An arginine, with its long stem and charged tip, stood out among the methionine, alanine and isoleucine side chains of one helical stretch of the target, the flagellar protein FliT from Jeotgalibaca.

The target sequence was: MSNRLTVLEEMNHVLDSWDNQAESGADIIQQMKPLIEGLKGLPNDPYTVEEDQLLKDIYKKETRLVSVMEVAREEIAQELIGLNKNKTAAQHYVYSKQTPIFVNQEL

The starting design was a 90-residue minibinder: RAVLKLRKSLYSSEAAESLKEIIEVLEERLEEQGEDDEDFEVEVDEDDDIDSVLEELAKAFGVDPDLVKRYFRPSIAIIALAEAYEDAFQ

Predicted complex (target, then binder):
């Protein structure tokens, strides 16, 4: 009860401390990792209503964090291929295609 | 149950597919320069510093190393987050 709830509350607090900048998202994730690891050894009792609500809030905040980081990453990808974000070619590639390419694993 | 939804969402293949796509884009850019990659070697060791690997990739493709590092660092962090959840809730 107390340990699991306390860890979830701290996870929620860490996510609330994020300054909404993509560059700081990795720091937030580093702070989240030991908290998530702390959940590993805890009892598998059913989650309480309060714990479920914290999980829902954490899920929304993490989803947003990842989305912001992915958008910033996509902007960098456009710079790498020399495209402007609003060009006709960009609308052709708005979402990455699902192509399995493991070039860095062919050593 | 809610924990599994968090793990599944963060363990999405989108980050891994984005890494694959940026490598594909870098390779395509090298081909546009008219240079074949038959003599270009990019060595990747498991214990190599990831920043060194990214710098070597950037040099091979003639792109700014800082831009390549800024692209891959978020992907590495997102994967690490997903792995932490997977390890915690197995």
């Amino acid at each position: 009860m107390s340990n699991r709830l306390t860890v979830l509350e701290e996870m929620n607090h860490v996510l609330d401390s994020w300054d909404n900048q993509a560059e700081s998202g990795a720091d937030i994730i580093q702070q989240m990792k030991p908290l998530i690891e702390g959940l590993k050894g805890l009892p598998n009792d059913p989650y309480t209503v309060e714990e479920d609500q914290l999980l829902k809030d954490i899920y929304k905040k993490e989803t947003r964090l990842v989305s912001v980081m992915e958008v910033a990453r996509e902007e960098i990808a456009q710079e790498l291929i020399g495209l402007n974000k609003n060009k006709t070619a960009a609308q052709h590639y708005v979402y990455s295609k699902q192509t399995p390419i493991f070039v860095n694993q062919e050593l | 149950r809610a924990v599994l939804k968090l793990r599944k969402s963060l363990y999405s293949s989108e980050a891994a597919e984005s890494l694959k796509e940026i490598i594909e884009v870098l390779e395509e850019r090298l081909e546009e320069q008219g240079e074949d990659d038959e003599d270009f070697e990019v060595e990747v060791d498991e214990d190599d510093d990831i920043d060194s690997v990214l710098e070597e990739l950037a040099k091979a493709f003639g792109v700014d190393p800082d831009l390549v590092k800024r692209y891959f660092r978020p992907s590495i962090a997102i994967i690490a987050l997903a792995e932490a959840y997977e390890d915690a809730f197995q």

All structures and binding outcomes here were computed, and none was measured. Each trial made one substitution in the template, meaning the best design so far. The first template was the starting design, which could not be placed reliably on the target.

## Trial 1: E14N

In terms of predicted binding, E14N was neither a gain nor a loss relative to the template. It replaced an acid in binder helix 2 with a shorter, neutral amide. Neither design had a dependable pose from which to read contacts.

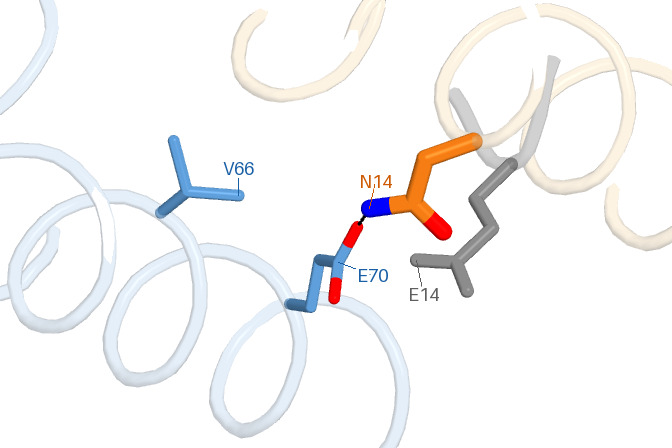
E14N is shown with the old side chain in gray, the new one in orange, and target V66 and E70 in blue. These views use one predicted model apiece and draw its polar contacts as dashes; a bond that most other predictions lack is treated as absent in the text.

## Trial 2: A84R

The A84R variant was predicted to bind less tightly than the template. A methyl group in binder helix 4 became a long, positive side chain, but the placement remained too uncertain to explain the loss.

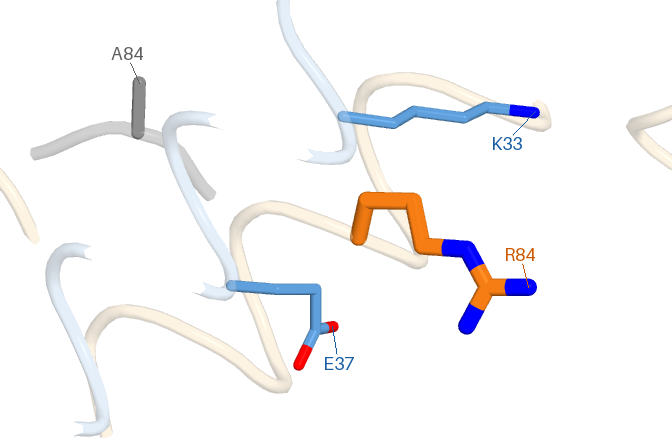
A84R is shown with target K33 and E37, the old binder overlaid on the new pose.

## Trial 3: A77L

Predicted affinity was compromised by A77L. Leucine added hydrophobic bulk to binder helix 4 without yielding a credible pose, so no particular contact could be blamed.

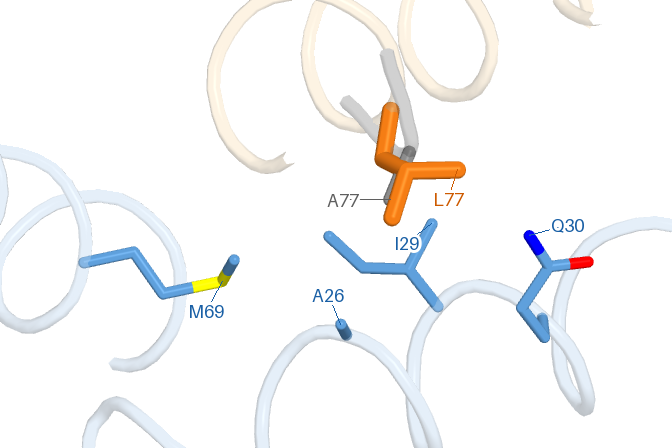
A77L is shown with target A26, I29, Q30 and M69.

## Trial 4: L6I

For modelled binding, L6I was a large improvement, and the variant became the template. The binder now adopted a defined pose, yet its I6, in helix 1, made no lasting contact with the target. Isoleucine branches closer to the backbone than leucine and may have altered the binder's own packing, but the contacts did not explain the gain.

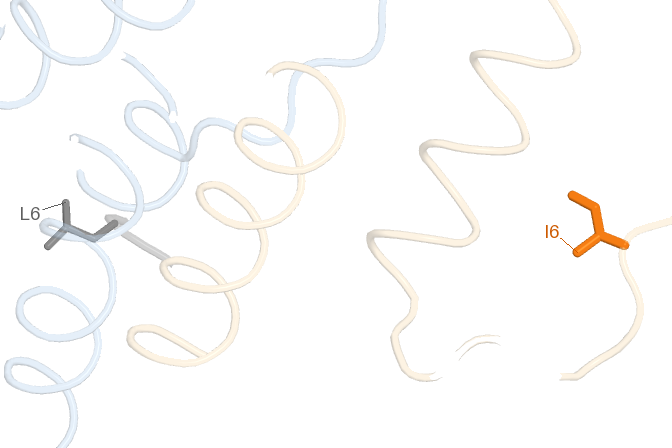
L6I is shown with the old binder overlaid on the new pose and no target residue near enough to draw.

## Trial 5: E55D

The E55D complex was predicted to be far weaker than that of the new template. Neither acid at this position in binder helix 3 touched the target consistently. The pose shifted and even added contacts elsewhere, leaving the loss unexplained. One possibility was that aspartate, a poorer helix former, disturbed the fold.

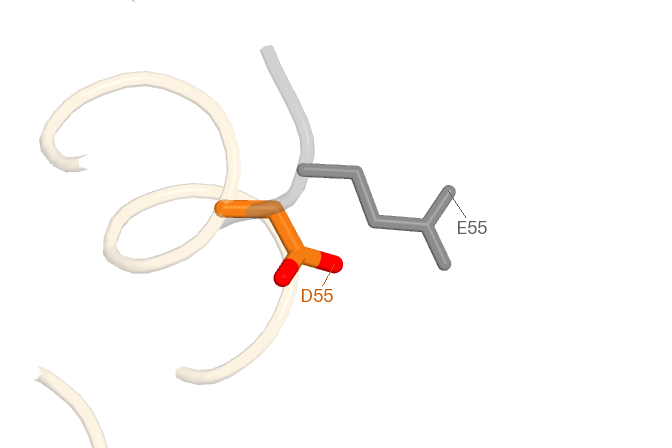
E55D is shown with no target residue in drawing range.

## Trial 6: A84T

Expected affinity was essentially unaltered by A84T, and the template kept alanine. Binder A84 had rested against target I36, while threonine also reached K33 and E37. As the pose moved, binder Y85 lost target M11, which may have offset the added contacts.

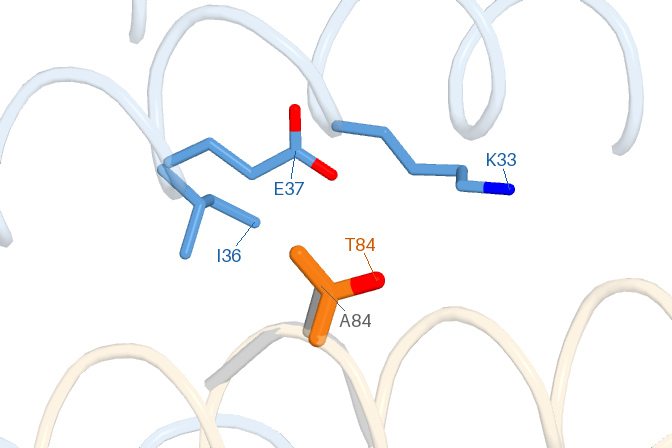
A84T is shown with target K33, I36 and E37.

## Trial 7: A88Q

In terms of predicted binding, A88Q was a large step backward. Binder A88, near the end of helix 4, had lain against target I36, and with glutamine the binder had no reliable placement. A longer, polar side chain probably fitted poorly against this hydrophobic spot.

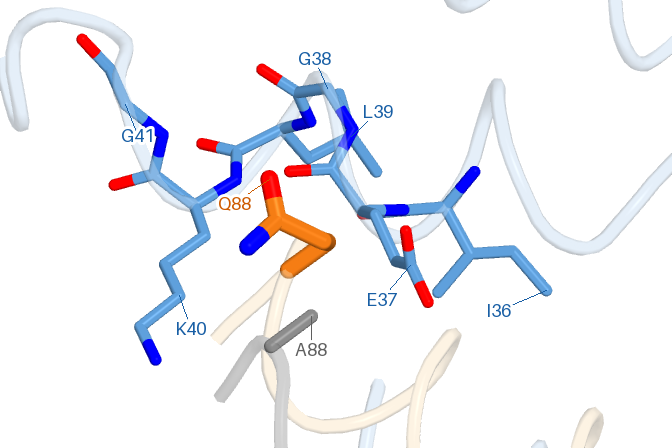
A88Q is overlaid on the earlier pose, beside the target stretch from I36 to G41.

## Trial 8: E32A

The E32A variant was predicted to bind about as tightly as the template and was not kept. E32, in binder helix 2, had contacted target I81 and L83, whereas alanine only grazed I81. Binder L81 gained contact with target E62 in the shifted pose. The glutamate thus appeared dispensable.

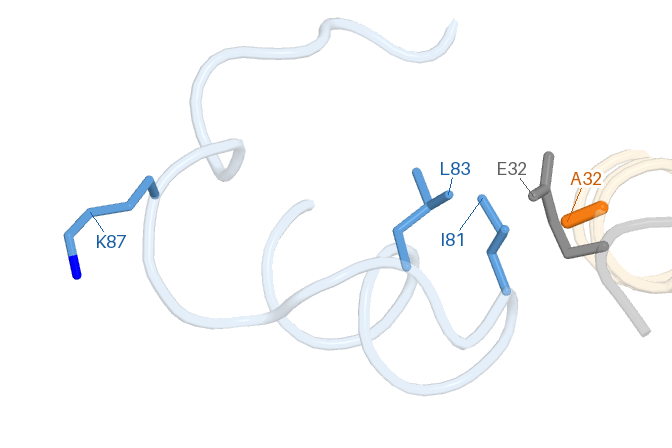
E32A is shown with target I81, L83 and K87.

## Trial 9: Y71Q

Computed affinity was severely compromised by Y71Q. The tyrosine, in binder helix 4, had spanned target R73, I76, A77 and L80. Glutamine kept all but L80. The pose also shifted, bringing binder A80 onto target K33 but taking binder R73 away from target A26 and its salt bridge with D27. A flexible amide probably supported the interface less well than a broad, rigid ring.

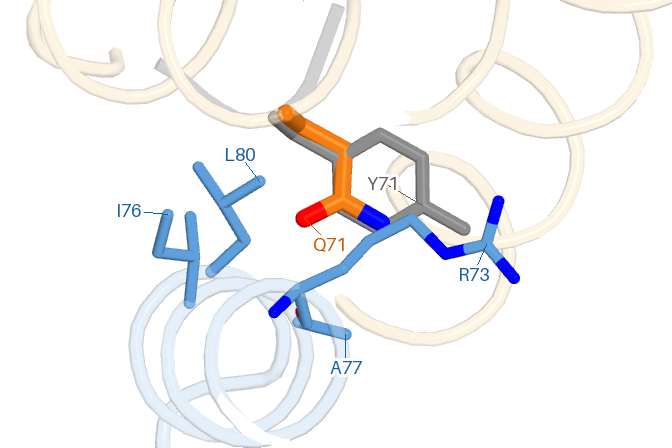
Y71Q is shown with target R73, I76, A77 and L80.

## Trial 10: Y85L

For predicted binding, Y85L brought neither gain nor loss, and the template stood. Y85, in binder helix 4, had touched target M11, I36 and E62, hydrogen bonding to the last. Leucine kept only the packing against I36 and E62. Binder A88 left target I36, while binder D87 and F89 reached target K40 and L55 respectively, perhaps compensating.

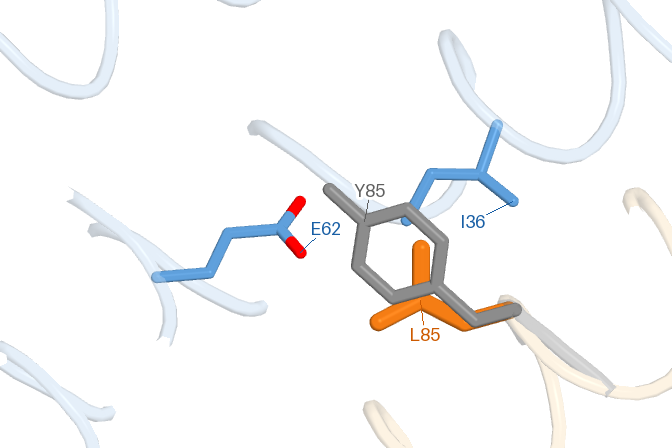
Y85L is shown with target I36 and E62, the old binder overlaid on the new pose.

## Trial 11: A80D

The A80D variant was expected to bind less tightly than the template. Alanine in binder helix 4 had only brushed target K33, whereas aspartate packed against it and formed a salt bridge. The pose shifted, adding some contacts but separating binder Y71 from target L80. The new ion pair may not have repaid the cost of stripping water from aspartate and placing it in a helix.

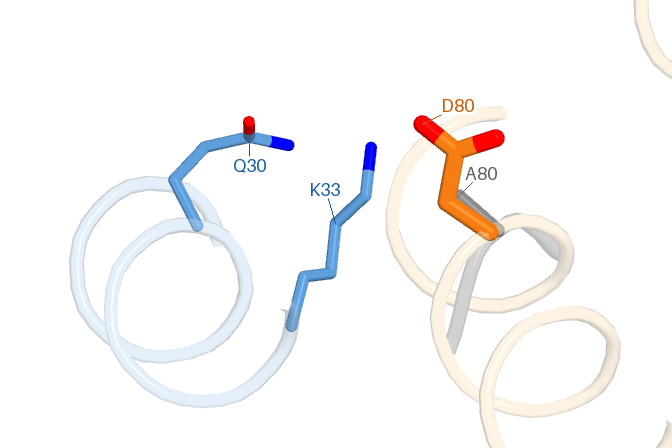
A80D is shown with target Q30 and K33.

## Trial 12: R29K

Predicted affinity fell sharply with R29K. R29, in binder helix 2, had lain across target L80 and I81 and hydrogen bonded to the L80 backbone. Lysine bonded to the I81 backbone instead and sat near the like charge of target K85, while binder E28 and E32 both lost target I81. Positive charge alone was apparently no substitute for the reach and shape of arginine.

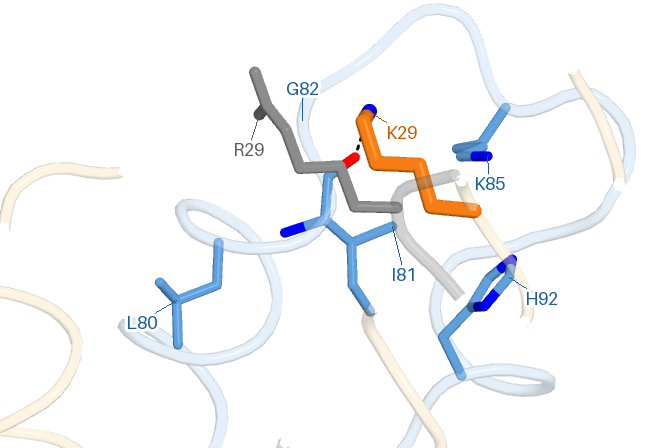
R29K is shown with target L80, I81, G82, K85 and H92.

## Trial 13: R70W

In terms of modelled binding, R70W was a major setback. R70, in binder helix 4, had made only glancing contact with target I76. Tryptophan packed against it, but binder L67 lost that same residue and binder R73 lost target A26. The bulky ring seemed to win its contact at its neighbours' expense.

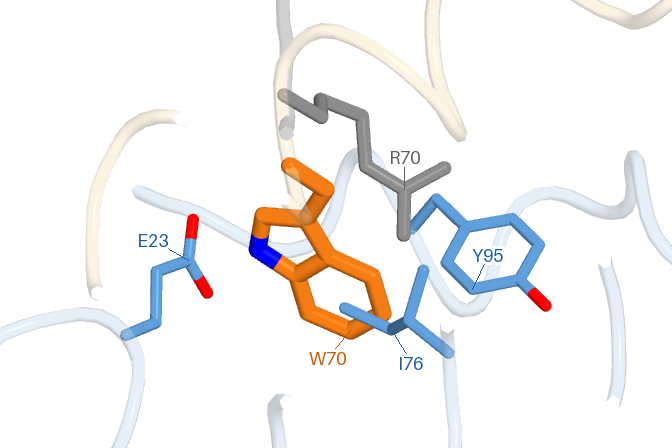
R70W is shown with target E23, I76 and Y95.

## Trial 14: Y71D

The Y71D variant was predicted to bind far less tightly than the template. Where the ring had covered target R73, I76, A77 and L80, aspartate left no trustworthy pose. As with glutamine, a smaller polar group seemed a poor match for this largely hydrophobic surface.

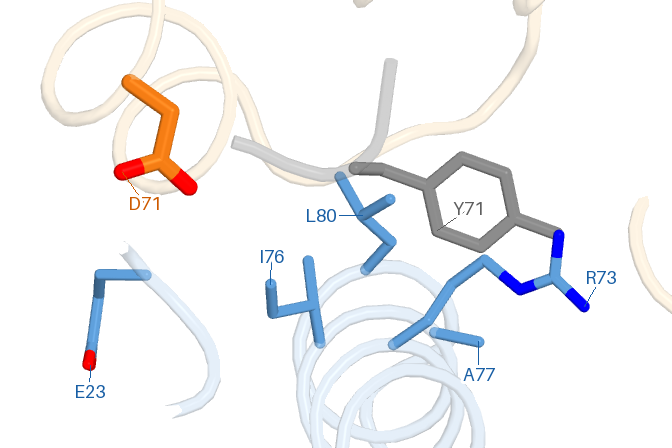
Y71D is overlaid on the earlier pose, with target E23, R73, I76, A77 and L80.

## Trial 15: R70E

Expected affinity was badly compromised by R70E. The binder could no longer be placed with confidence, which the arginine's light touch on target I76 did not explain. Repulsion from nearby target E23 was possible, and both substitutions at this position had removed a positive charge.

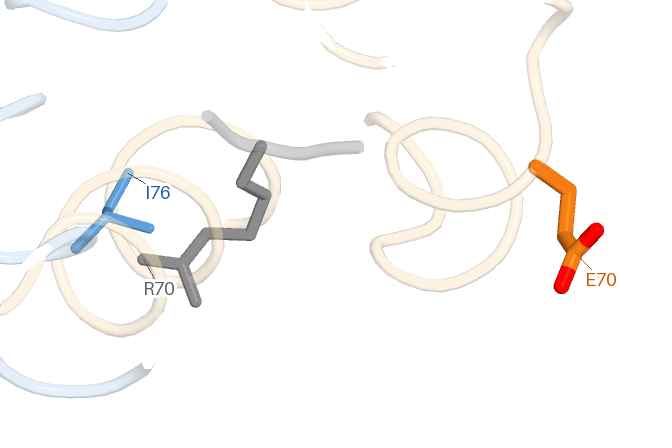
R70E is overlaid on the earlier pose, with target I76.

## Trial 16: E28W

For computed binding, E28W was neither an advance nor a setback, and it was not carried forward. Both side chains, in binder helix 2, leaned on target I81, and the shifted pose brought binder A80 against target K33. The position seemed to accept bulk without rewarding it.

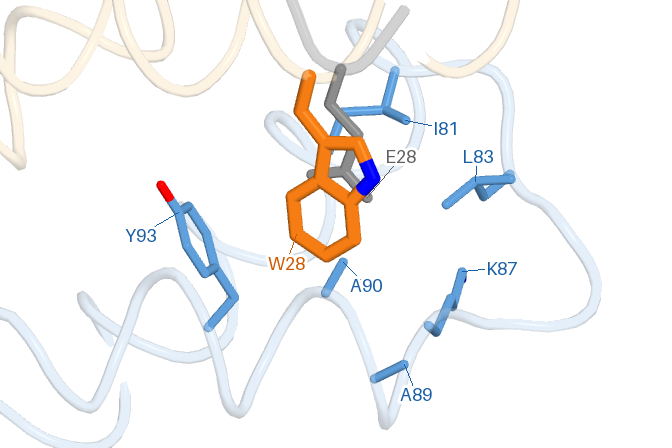
E28W is shown with target I81, L83, K87, A89, A90 and Y93.

## Trial 17: R29E

The R29E complex was predicted to be far weaker than that of the template. No dependable pose remained. Glutamate could not donate the hydrogen bond that arginine had made to the target L80 backbone, and since lysine had also lost that bond, it was a plausible common cause.

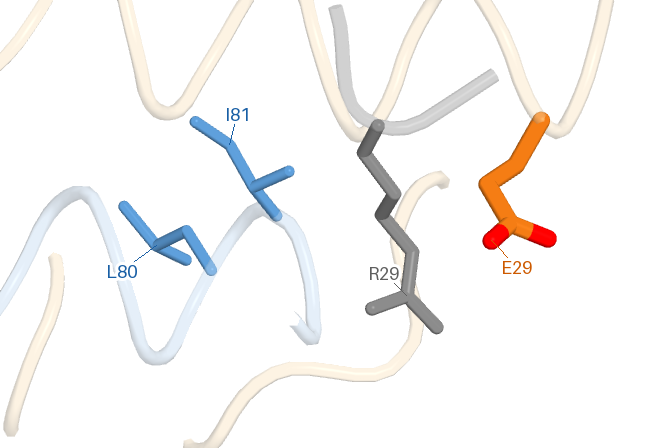
R29E is overlaid on the earlier pose, with target L80 and I81.

## Trial 18: A88P

Predicted affinity was reduced by A88P. Alanine's contact with target I36 gave way to a faint touch on K40. Binder E32 also lost target I81, and binder R73 lost target A26 and D27. Proline lacks the backbone hydrogen that a helix uses for bonding and may have distorted the end of helix 4.

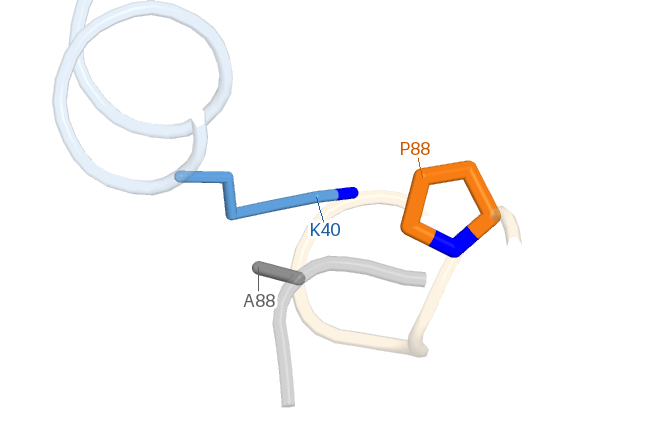
A88P is shown with target K40, the old binder overlaid on the new pose.

## Trial 19: P74L

In terms of predicted binding, P74L was an improvement, and the variant became the template. The proline, in binder helix 4, had touched target M69 and R73. Leucine kept both and added A22, E23 and A72. In the shifted pose, binder R70 packed against target E23 and I76 and formed a salt bridge with E23, although binder Y71 lost target L80 and binder I78 lost target V66. Leucine probably filled the space between two target helices better, and may also have made its own helix more regular.

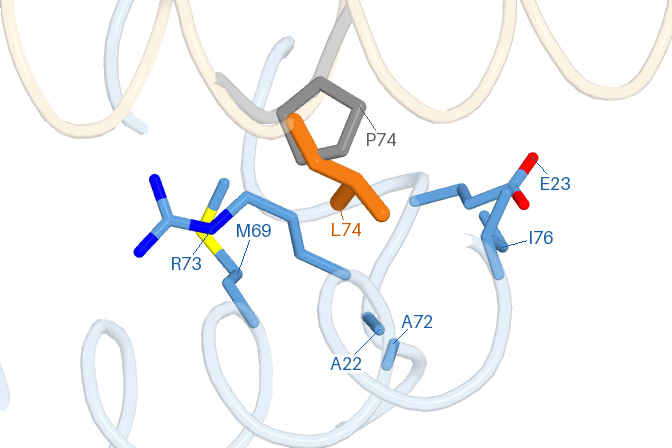
P74L is shown with target A22, E23, M69, A72, R73 and I76.

## What the predictions favored

The best design carried L6I and P74L and was predicted to bind far better than the start, with a confidently modelled interface: RAVLKIRKSLYSSEAAESLKEIIEVLEERLEEQGEDDEDFEVEVDEDDDIDSVLEELAKAFGVDPDLVKRYFRLSIAIIALAEAYEDAFQ

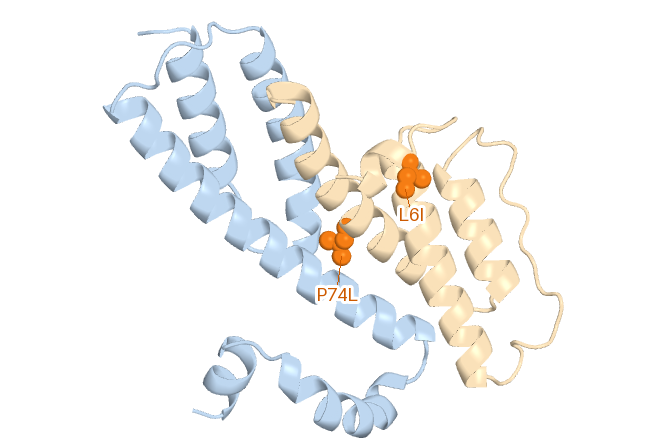
The final complex is shown with the target in pale blue, the binder in pale orange, and the L6I and P74L side chains as orange spheres.

The predictions favored an interface built on binder helices 2 and 4. Among the residues tried, they preferred arginine at binder position 29, bonded to the target L80 backbone; an aromatic ring at 71, over target R73, I76 and A77; and leucine at 74, between target A22 and M69. Complementary charges accompanied this packing, with binder R70 paired to target E23. Binder R73 paired with target D27 and binder E21 with target R73, though neither position was varied.

Small alanines were favored at binder positions 77, 80 and 88, with the caveat that 77 was tested only before a pose emerged. Positions 28, 32 and 85 each tolerated a substitution, and 84 accepted threonine but, in the starting design, not arginine. Away from the interface, binder I6 and E55 were preferred even to close chemical relatives.

The changes to avoid, by these predictions, were replacing binder R29 or R70, exchanging the ring at 71 for a smaller polar group, adding aspartate at 80 despite its salt bridge, and putting glutamine or proline at 88, where alanine met target I36.